# Interface replacements in a nanobody against a nitrogen fixation protein

The target is a bacterial nitrogen fixation protein.

Target sequence: MKVAFATKSLDKIDDHFGHAKTMAIYEVDETGYKFIEYRHFEDIPDEEYDKIAYKVEGIKDCTIVYVIAIGATAAARIVKARIHPVKVNEPTPIEEMLEKLVDTLNTNPPPWLRKALTDSKEKI

Starting nanobody, numbered sequentially along the chain: QLQLVESGGGLVQAGGSLRLSCTASGSAIYMGWFRQGPGKEREFVAYISVGDGDTYYADSVKGRFTISRDNAKNTLYLQMNSLKSEDTAVYYCAATPPYYDFELVWGKGTRVTVSS

Modelled complex:
Amino acid sequence: MKVAFATKSLDKIDDHFGHAKTMAIYEVDETGYKFIEYRHFEDIPDEEYDKIAYKVEGIKDCTIVYVIAIGATAAARIVKARIHPVKVNEPTPIEEMLEKLVDTLNTNPPPWLRKALTDSKEKI
Amino acid sequence: QLQLVESGGGLVQAGGSLRLSCTASGSAIYMGWFRQGPGKEREFVAYISVGDGDTYYADSVKGRFTISRDNAKNTLYLQMNSLKSEDTAVYYCAATPPYYDFELVWGKGTRVTVSS
Repeated sequence: MKVAFATKSLDKIDDHFGHAKTMAIYEVDETGYKFIEYRHFEDIPDEEYDKIAYKVEGIKDCTIVYVIAIGATAAARIVKARIHPVKVNEPTPIEEMLEKLVDTLNTNPPPWLRKALTDSKEKI
Repeated sequence: QLQLVESGGGLVQAGGSLRLSCTASGSAIYMGWFRQGPGKEREFVAYISVGDGDTYYADSVKGRFTISRDNAKNTLYLQMNSLKSEDTAVYYCAATPPYYDFELVWGKGTRVTVSS
């Protein structure tokens, strides 16, 4: 499954969903993780575009988005797109969080995470 | 903080029906039902994705149980039909809030007893 990380440092979860210009994208399963790409997002004037929809569209292939902060409206829109927002309380190394996710997938993931993993394997 | 309060448990004869409710005090991205029978581990029953309304069931309840949600009331339902004695359990509402790691928030549970 693909996961996104809001990052300004490129190695930590340290950016707000609404302000992030860069998302780091990884492929993850129970065996490990692999870096895919950085995705870049431009600032868009409010009156021309729905900024939340623009950013959600750019990560619609992801199951999870890790952020240091996110507003309630953005979280609701992300959830509607079947993306799980995870907020960290402090800047957290991306690889450290990936190791934790792999461990969760190998132990007792909640049913919706298990289904997301199963669904992603059917498309490989 | 998200809090979950279940209701609607009780005693019902085999073949009967019962509807459980769970009212949430906050936002969730997934909501579901789990149950724990006597001497057993807690097991998955059903969940709903709040964003798109997609539903998923354990094989043991598929076709007999229906999960649904009223967005305006922030309330999760489990309609249980064709009840069997093996459905006897404490039923727990569970949810994942938008901001949490994959940990579940749990209600206190509501007891369902199916008699023969």

Every structure and binding outcome here comes from computation, and none from measurement.

## Asp101Glu

In the starting design, which is the first baseline, binder Asp101 forms a salt bridge with target Lys100. Adding Asp101Glu should leave predicted binding about the same. Glutamate keeps the bridge and also reaches target Met97, apparently to little benefit. The baseline is unchanged.

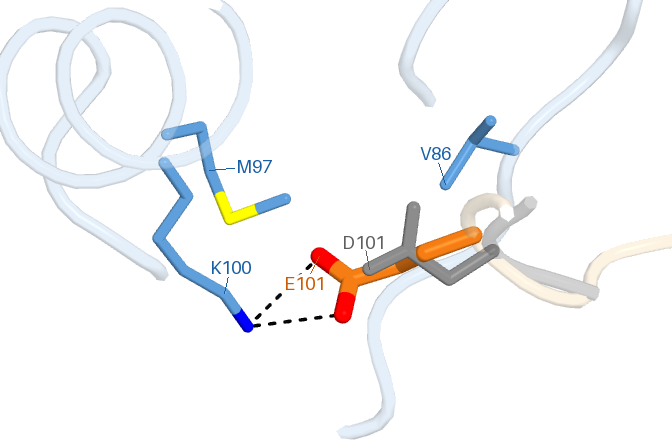
Asp101Glu, with the old side chain in gray, the new one in orange, and target Val86, Met97 and Lys100 in blue. The close-ups each come from a single predicted structure, whose polar contacts are dashed; the text counts only contacts that most of the models share.

## Asp52Ser and Thr96Arg

Binder Asp52 forms a salt bridge with target Arg82, while binder Thr96 lies against target Trp112 and hydrogen-bonds to it. For this binder, the pair greatly hinders predicted binding and is dropped. No reliable pose emerges. Removing a favorable charge or crowding the tryptophan could each be responsible.

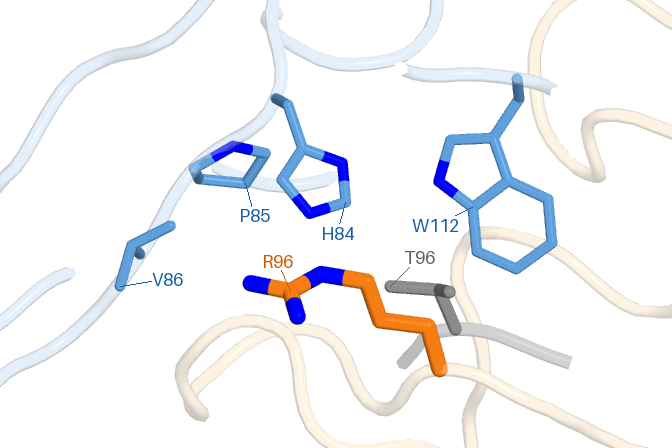
Thr96Arg beside target His84, Pro85, Val86 and Trp112.

## Tyr56Asp and Phe102Val

Binder Tyr56 touches target Lys115, and binder Phe102 sits among target Ile64, His84, Val86, Leu101, Pro110 and Leu113. The combination is predicted to be a large setback and is not kept. The candidate cannot be placed with confidence. Valine may underfill this mostly hydrophobic pocket, although losing the tyrosine could also matter.

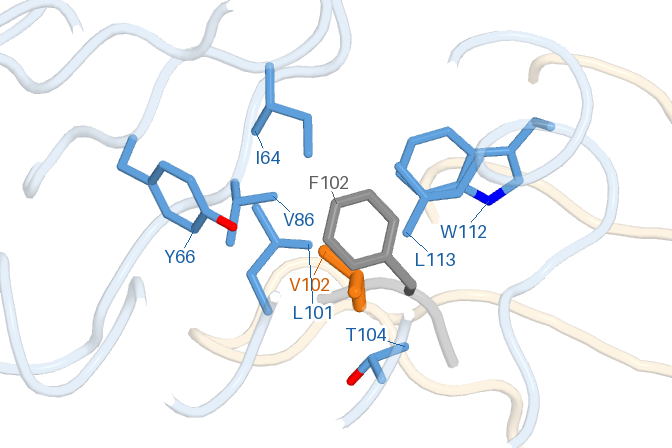
Phe102Val among target residues including Ile64, Val86, Leu101 and Leu113.

## Tyr47Met

Binder Tyr47 rests against target Pro111 and Trp112. The predicted consequence of Tyr47Met is greatly weakened binding, so tyrosine stays. The pose is uncertain, but a flexible methionine plausibly covers these two rings less well than a flat aromatic side chain does.

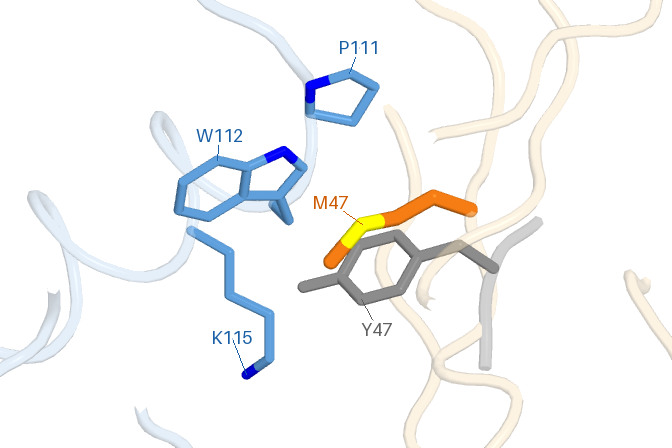
Tyr47Met beside target Pro111, Trp112 and Lys115.

## Ile29Tyr and Ser49Arg

Binder Ile29 touches target Val79 and His84, whereas binder Ser49 has no consistent partner. Against the baseline, the computed outcome is a large gain, and both replacements are carried forward.

Binder Tyr29 keeps the old contacts and adds target Pro85. Binder Arg49 hydrogen-bonds to the backbone of target Val79 and lies against target Arg82 despite their like charges. Among other shifts, binder Glu103 gains a salt bridge with target Lys100. Both longer side chains probably reach surface that was unused, but their contributions cannot be separated.

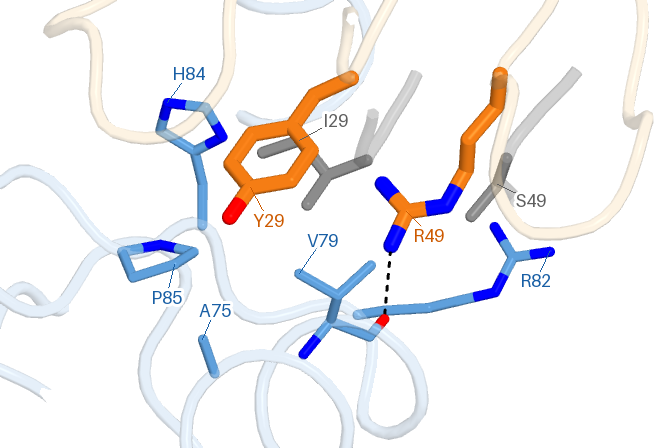
Ile29Tyr and Ser49Arg with target Ala75, Val79, Arg82, His84 and Pro85.

## Tyr99Phe

Binder Tyr99 contacts target Ile70, Ala75, Pro85 and Lys87, with a backbone-to-backbone hydrogen bond to the last. Adding Tyr99Phe should make predicted binding tighter, and it joins the baseline. Phenylalanine preserves these interactions, while the salt bridge from binder Glu103 disappears. The contacts do not explain the gain, though this largely nonpolar patch may prefer a ring without a hydroxyl.

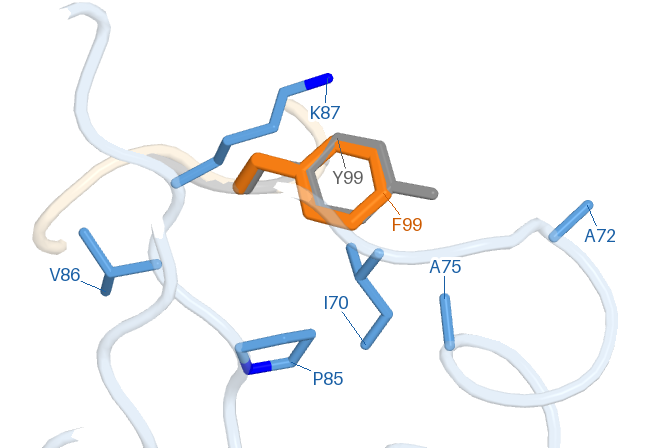
Tyr99Phe near target residues including Ile70, Ala75, Pro85 and Lys87.

## Asp101Tyr and Leu104Ile

Binder Asp101 touches target Val86 and pairs with target Lys100, while binder Leu104 meets target Pro110 and Trp112. Together the replacements hinder modelled binding and are set aside. Both new residues keep the packing partners, but the salt bridge goes, and binder Phe102 loses contact with target Trp112. Altered shape on either side of that phenylalanine may matter more than the missing charge.

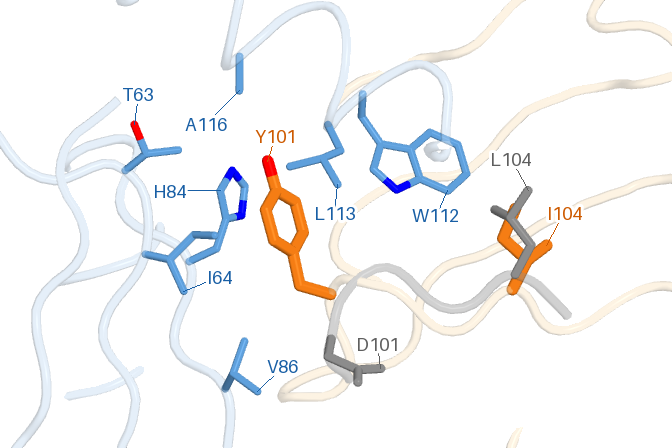
Asp101Tyr and Leu104Ile with target residues including Ile64, Val86, Trp112 and Leu113.

## Tyr100Ser

Binder Tyr100 hydrogen-bonds through its backbone to target His84. Tyr100Ser is a predicted improvement and enters the baseline. Serine keeps the same bond, so the contacts offer no explanation. A large ring with no steady partner may simply be unhelpful in this loop.

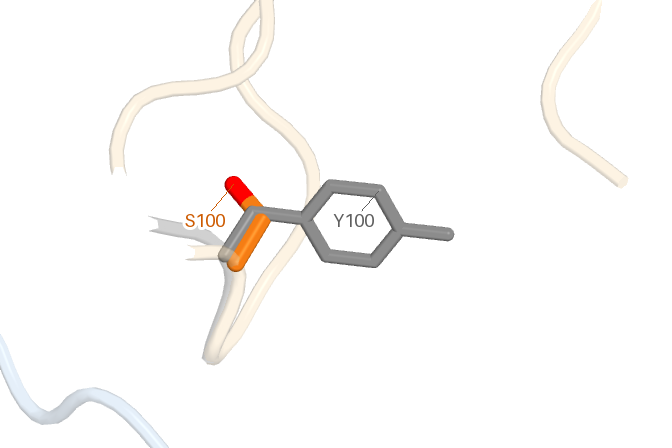
Tyr100Ser, with no target residue near enough to be drawn.

## Tyr30Thr and Ala94Leu

Binder Tyr30 leans on target Trp112, which binder Ala94 only grazes. The expected consequence of the pair is much weaker binding, and the baseline stands.

Binder Thr30 still meets the tryptophan, and binder Leu94 brushes target Pro111. Binder Phe102 gains some packing, but target Trp112 loses its hydrogen bond from binder Thr96 and its contact with binder Leu104. Either replacement may disturb the fit around that ring.

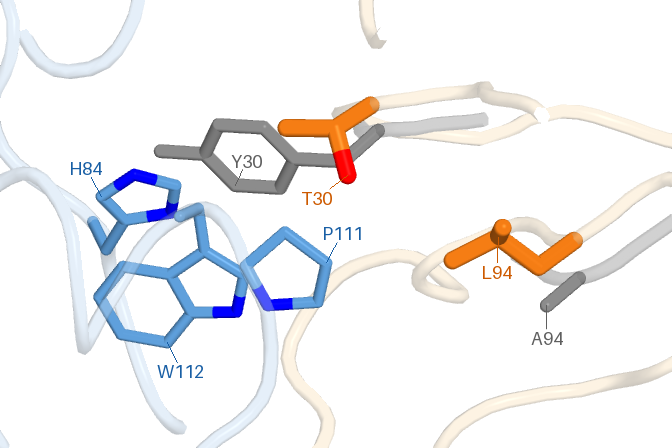
Tyr30Thr and Ala94Leu beside target His84, Pro111 and Trp112.

## Tyr30Trp and Asp54Thr

Binder Tyr30 contacts target Trp112, and binder Asp54 forms a salt bridge with target Arg82. Relative to the baseline, the predicted outcome is a loss, so neither replacement is kept. Binder Trp30 retains the ring contact, but binder Thr54 has no steady partner, and binder Asp101 leaves target Val86. The missing bridge is a plausible cause, although the bulkier ring may contribute.

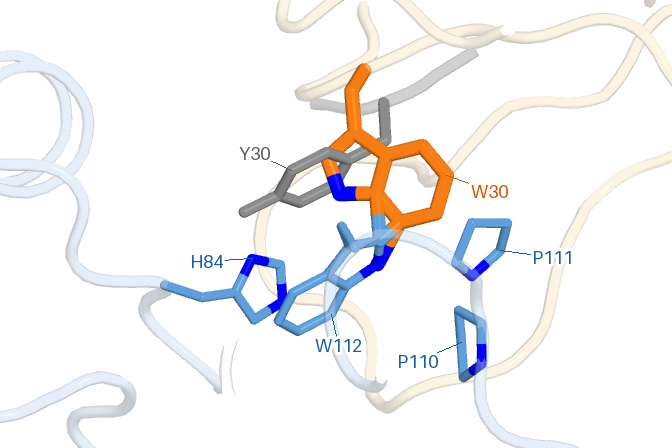
Tyr30Trp beside target His84, Pro110, Pro111 and Trp112.

## Asp52Lys and Asp101Asn

Binder Asp52 and Asp101 form salt bridges with target Arg82 and Lys100, respectively. Adding both replacements should make little difference to predicted binding, and the baseline is retained.

Both bridges disappear. Binder Lys52 touches target Lys80 and sits near the positive charge of target Arg82, binder Asn101 keeps a contact with target Val86, and binder Tyr47 gains one with target Lys115. New packing may offset the lost bridges, or one replacement may compensate for the other.

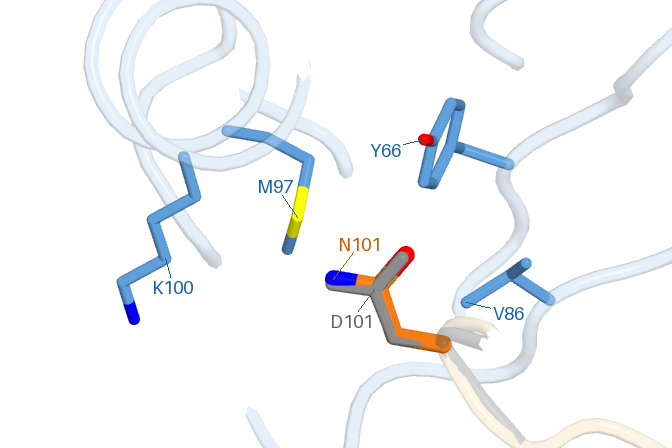
Asp101Asn near target Tyr66, Val86, Met97 and Lys100.

## Tyr29His and Tyr47Phe

Binder Tyr29 spans target Val79, His84 and Pro85, and binder Tyr47 covers target Pro111 and Trp112. This pair hinders computed binding and is discarded. Binder Phe47 keeps its partners and adds target Lys115, whereas binder His29 holds only target Pro85. Reduced coverage by the smaller histidine is the likelier cause, though it is not tested alone.

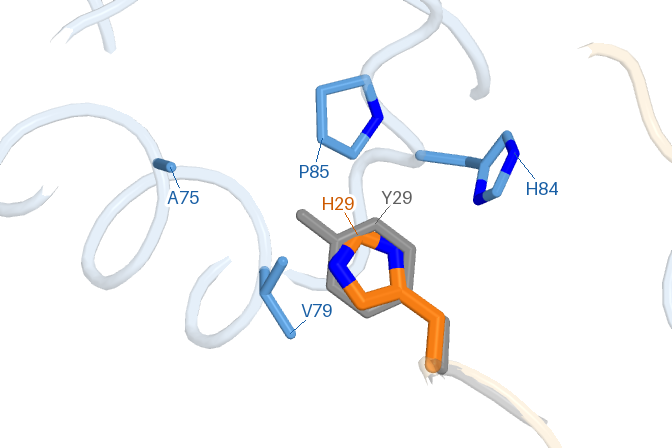
Tyr29His beside target Ala75, Val79, His84 and Pro85.

## Thr96Leu and Ser100Pro

Binder Thr96 hydrogen-bonds to target Trp112, as the backbone of binder Ser100 does to target His84. The combination is expected to be a severe setback and goes no further. The model finds no dependable pose. Leucine lacks threonine's hydroxyl, while proline restricts the backbone and removes its amide hydrogen, so either bond could be at risk.

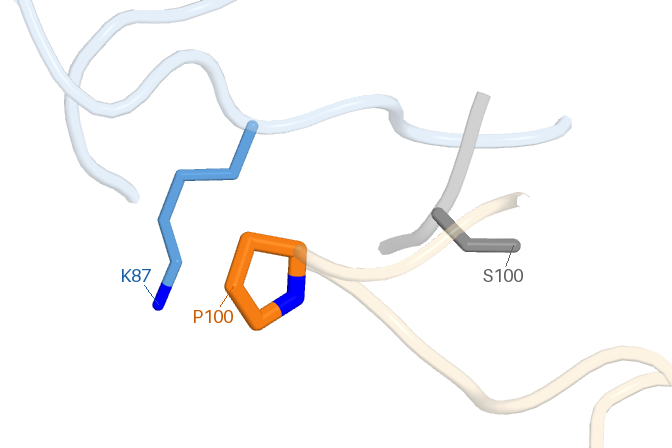
Ser100Pro near target Lys87, with the candidate laid onto the baseline's pose.

## Phe102Asn

Binder Phe102 now contacts target Ile64, His84, Pro110, Trp112 and Leu113. The modelled consequence of Phe102Asn is sharply weakened binding, so the baseline holds. The binder's placement becomes uncertain. A small polar amide is probably a poor match for these mostly nonpolar surroundings.

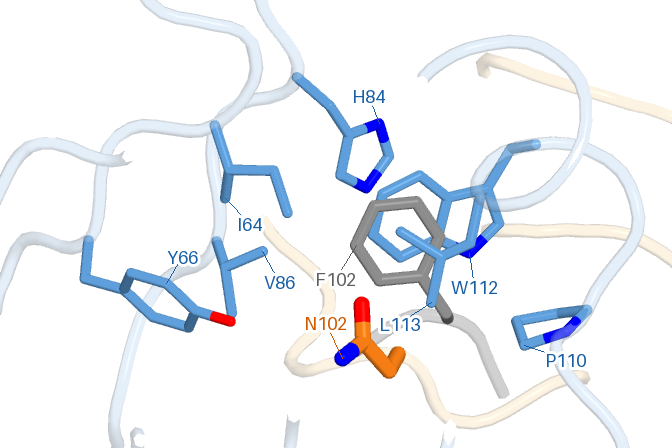
Phe102Asn among target residues including Ile64, His84, Pro110, Trp112 and Leu113.

## Asp101Asn and Phe102Leu

Binder Asp101 engages target Val86 and Lys100, next to binder Phe102 in the hydrophobic pocket. Compared with the baseline, the predicted outcome is a gain, and both replacements are adopted.

Binder Asn101 still touches target Val86 but forms no salt bridge. Binder Leu102 keeps target Ile64, Pro110, Trp112 and Leu113 as partners and trades target His84 for Thr104, while binder Leu104 loses target Trp112. Leucine may fit the pocket more comfortably than a rigid ring, but the gain belongs to the pair.

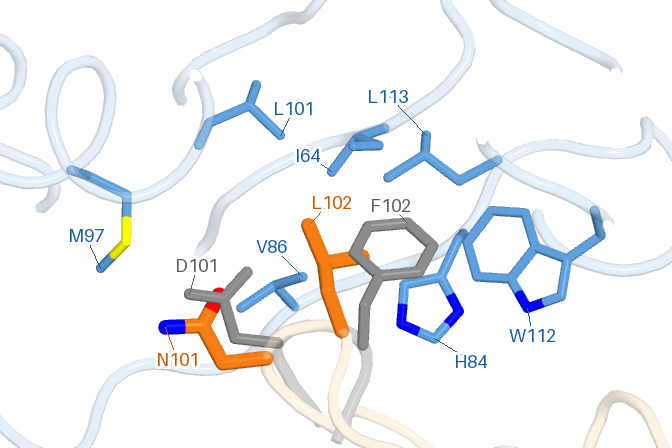
Phe102Leu and Asp101Asn with target residues including Ile64, Val86, Trp112 and Leu113.

## Tyr30Arg

Binder Tyr30 lies against target Trp112. Adding Tyr30Arg should make predicted binding far weaker, and tyrosine is retained. No trustworthy pose is available to show new contacts. Exchanging an aromatic face for a charged group likely disrupts the packing around the tryptophan.

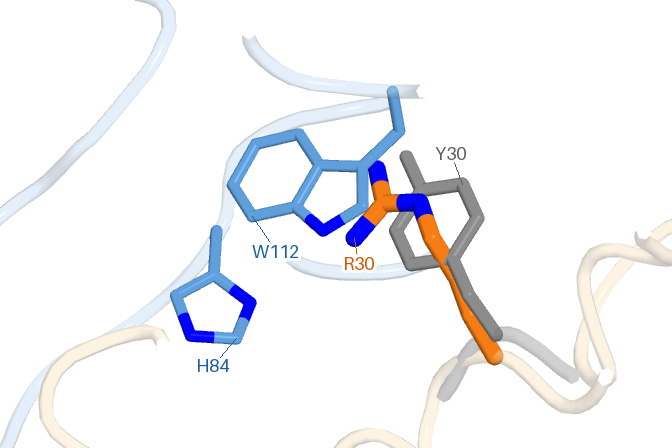
Tyr30Arg beside target His84 and Trp112.

## Arg49Tyr and Phe99Leu

Binder Arg49 touches target Arg82 and bonds to the backbone of target Val79, while binder Phe99 covers target Ile70, Ala75, Pro85 and Lys87. For this binder, the pair strongly hinders predicted binding and is rejected.

Binder Tyr49 keeps the packing but lacks the hydrogen bond. Binder Leu99 loses target Ala75, though it regains a backbone bond to target Lys87 that the baseline no longer shows. Binder Leu102 also shifts from target Pro110 and Leu113 toward His84 and Val86. Any of these losses could contribute.

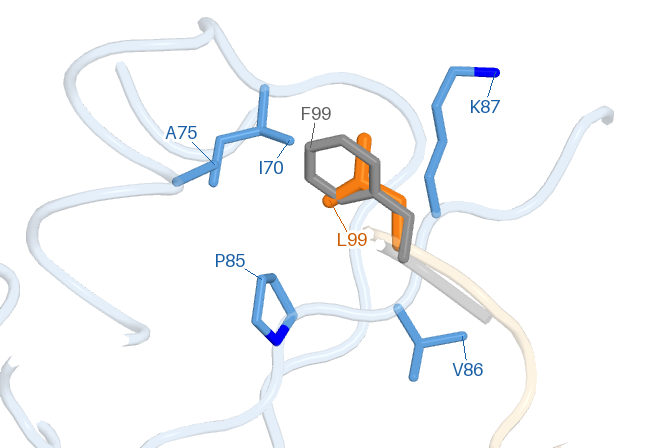
Phe99Leu beside target Ile70, Ala75, Pro85, Val86 and Lys87.

## Asp52Lys

Binder Asp52 forms a salt bridge with target Arg82. On its own, Asp52Lys is predicted to be a large setback and is not adopted.

Binder Lys52 again touches target Lys80 and lies near target Arg82. This time binder Arg49 loses its hydrogen bond, and binder Leu102 loses target Pro110 and Leu113. Charge repulsion may displace the binder, but the cost appears to depend on context: the same lysine is tolerated when introduced with Asp101Asn in a binder that still has Phe102.

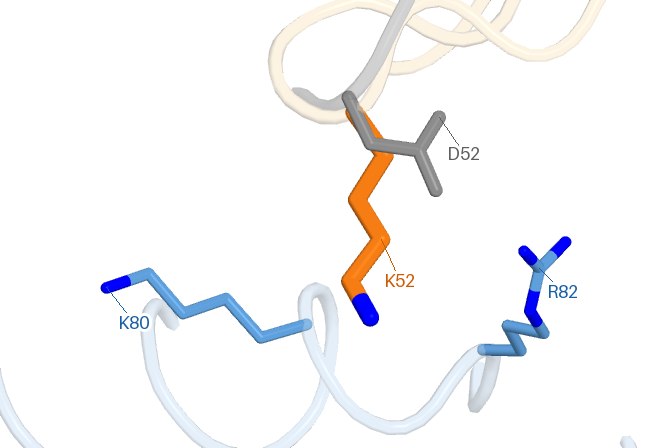
Asp52Lys beside target Lys80 and Arg82.

## The resulting design

The best candidate carries Ile29Tyr, Ser49Arg, Tyr99Phe, Tyr100Ser, Asp101Asn and Phe102Leu, and is predicted to bind far better than the starting design.

Its sequence is: QLQLVESGGGLVQAGGSLRLSCTASGSAYYMGWFRQGPGKEREFVAYIRVGDGDTYYADSVKGRFTISRDNAKNTLYLQMNSLKSEDTAVYYCAATPPFSNLELVWGKGTRVTVSS

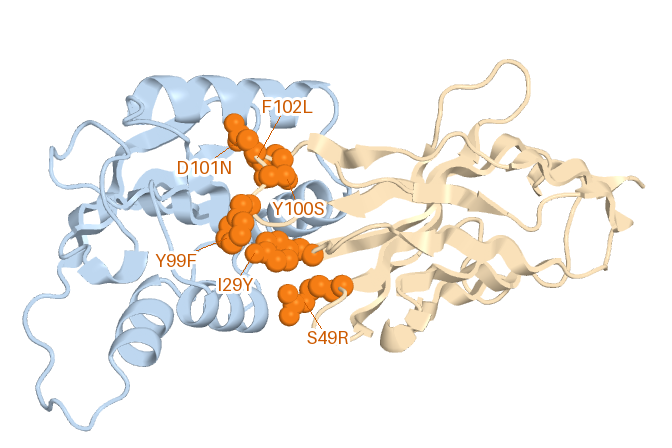
The whole final complex, with the target in pale blue, the binder in pale orange, and side chains that differ from the start as orange spheres.

## What the target favors

The predictions favor close packing around target Pro111 and Trp112. Binder Tyr30, Phe34, Phe44 and Tyr47 supply aromatic surfaces there, and binder Thr96 adds a hydrogen bond. The neighboring pocket, lined by target Ile64 and Leu113, favors a sizeable hydrophobic residue at binder position 102, either leucine or phenylalanine.

Along the target strand from His84 to Lys87, the preferred binder residues are tyrosine at 29 and phenylalanine at 99. Binder position 100 acts through its backbone and does better with serine than tyrosine, and the salt bridge from position 101 appears dispensable. Around target Arg82, the predictions favor binder aspartates at 52 and 54, with an arginine at 49 that reaches the target backbone.

The clearest things to avoid in the binder are arginine at 30, methionine at 47, asparagine at 102 and, in the final design, lysine at 52. Valine at 102 and larger residues at 94 or 96 also fare poorly in the predictions, although each is seen only alongside another replacement.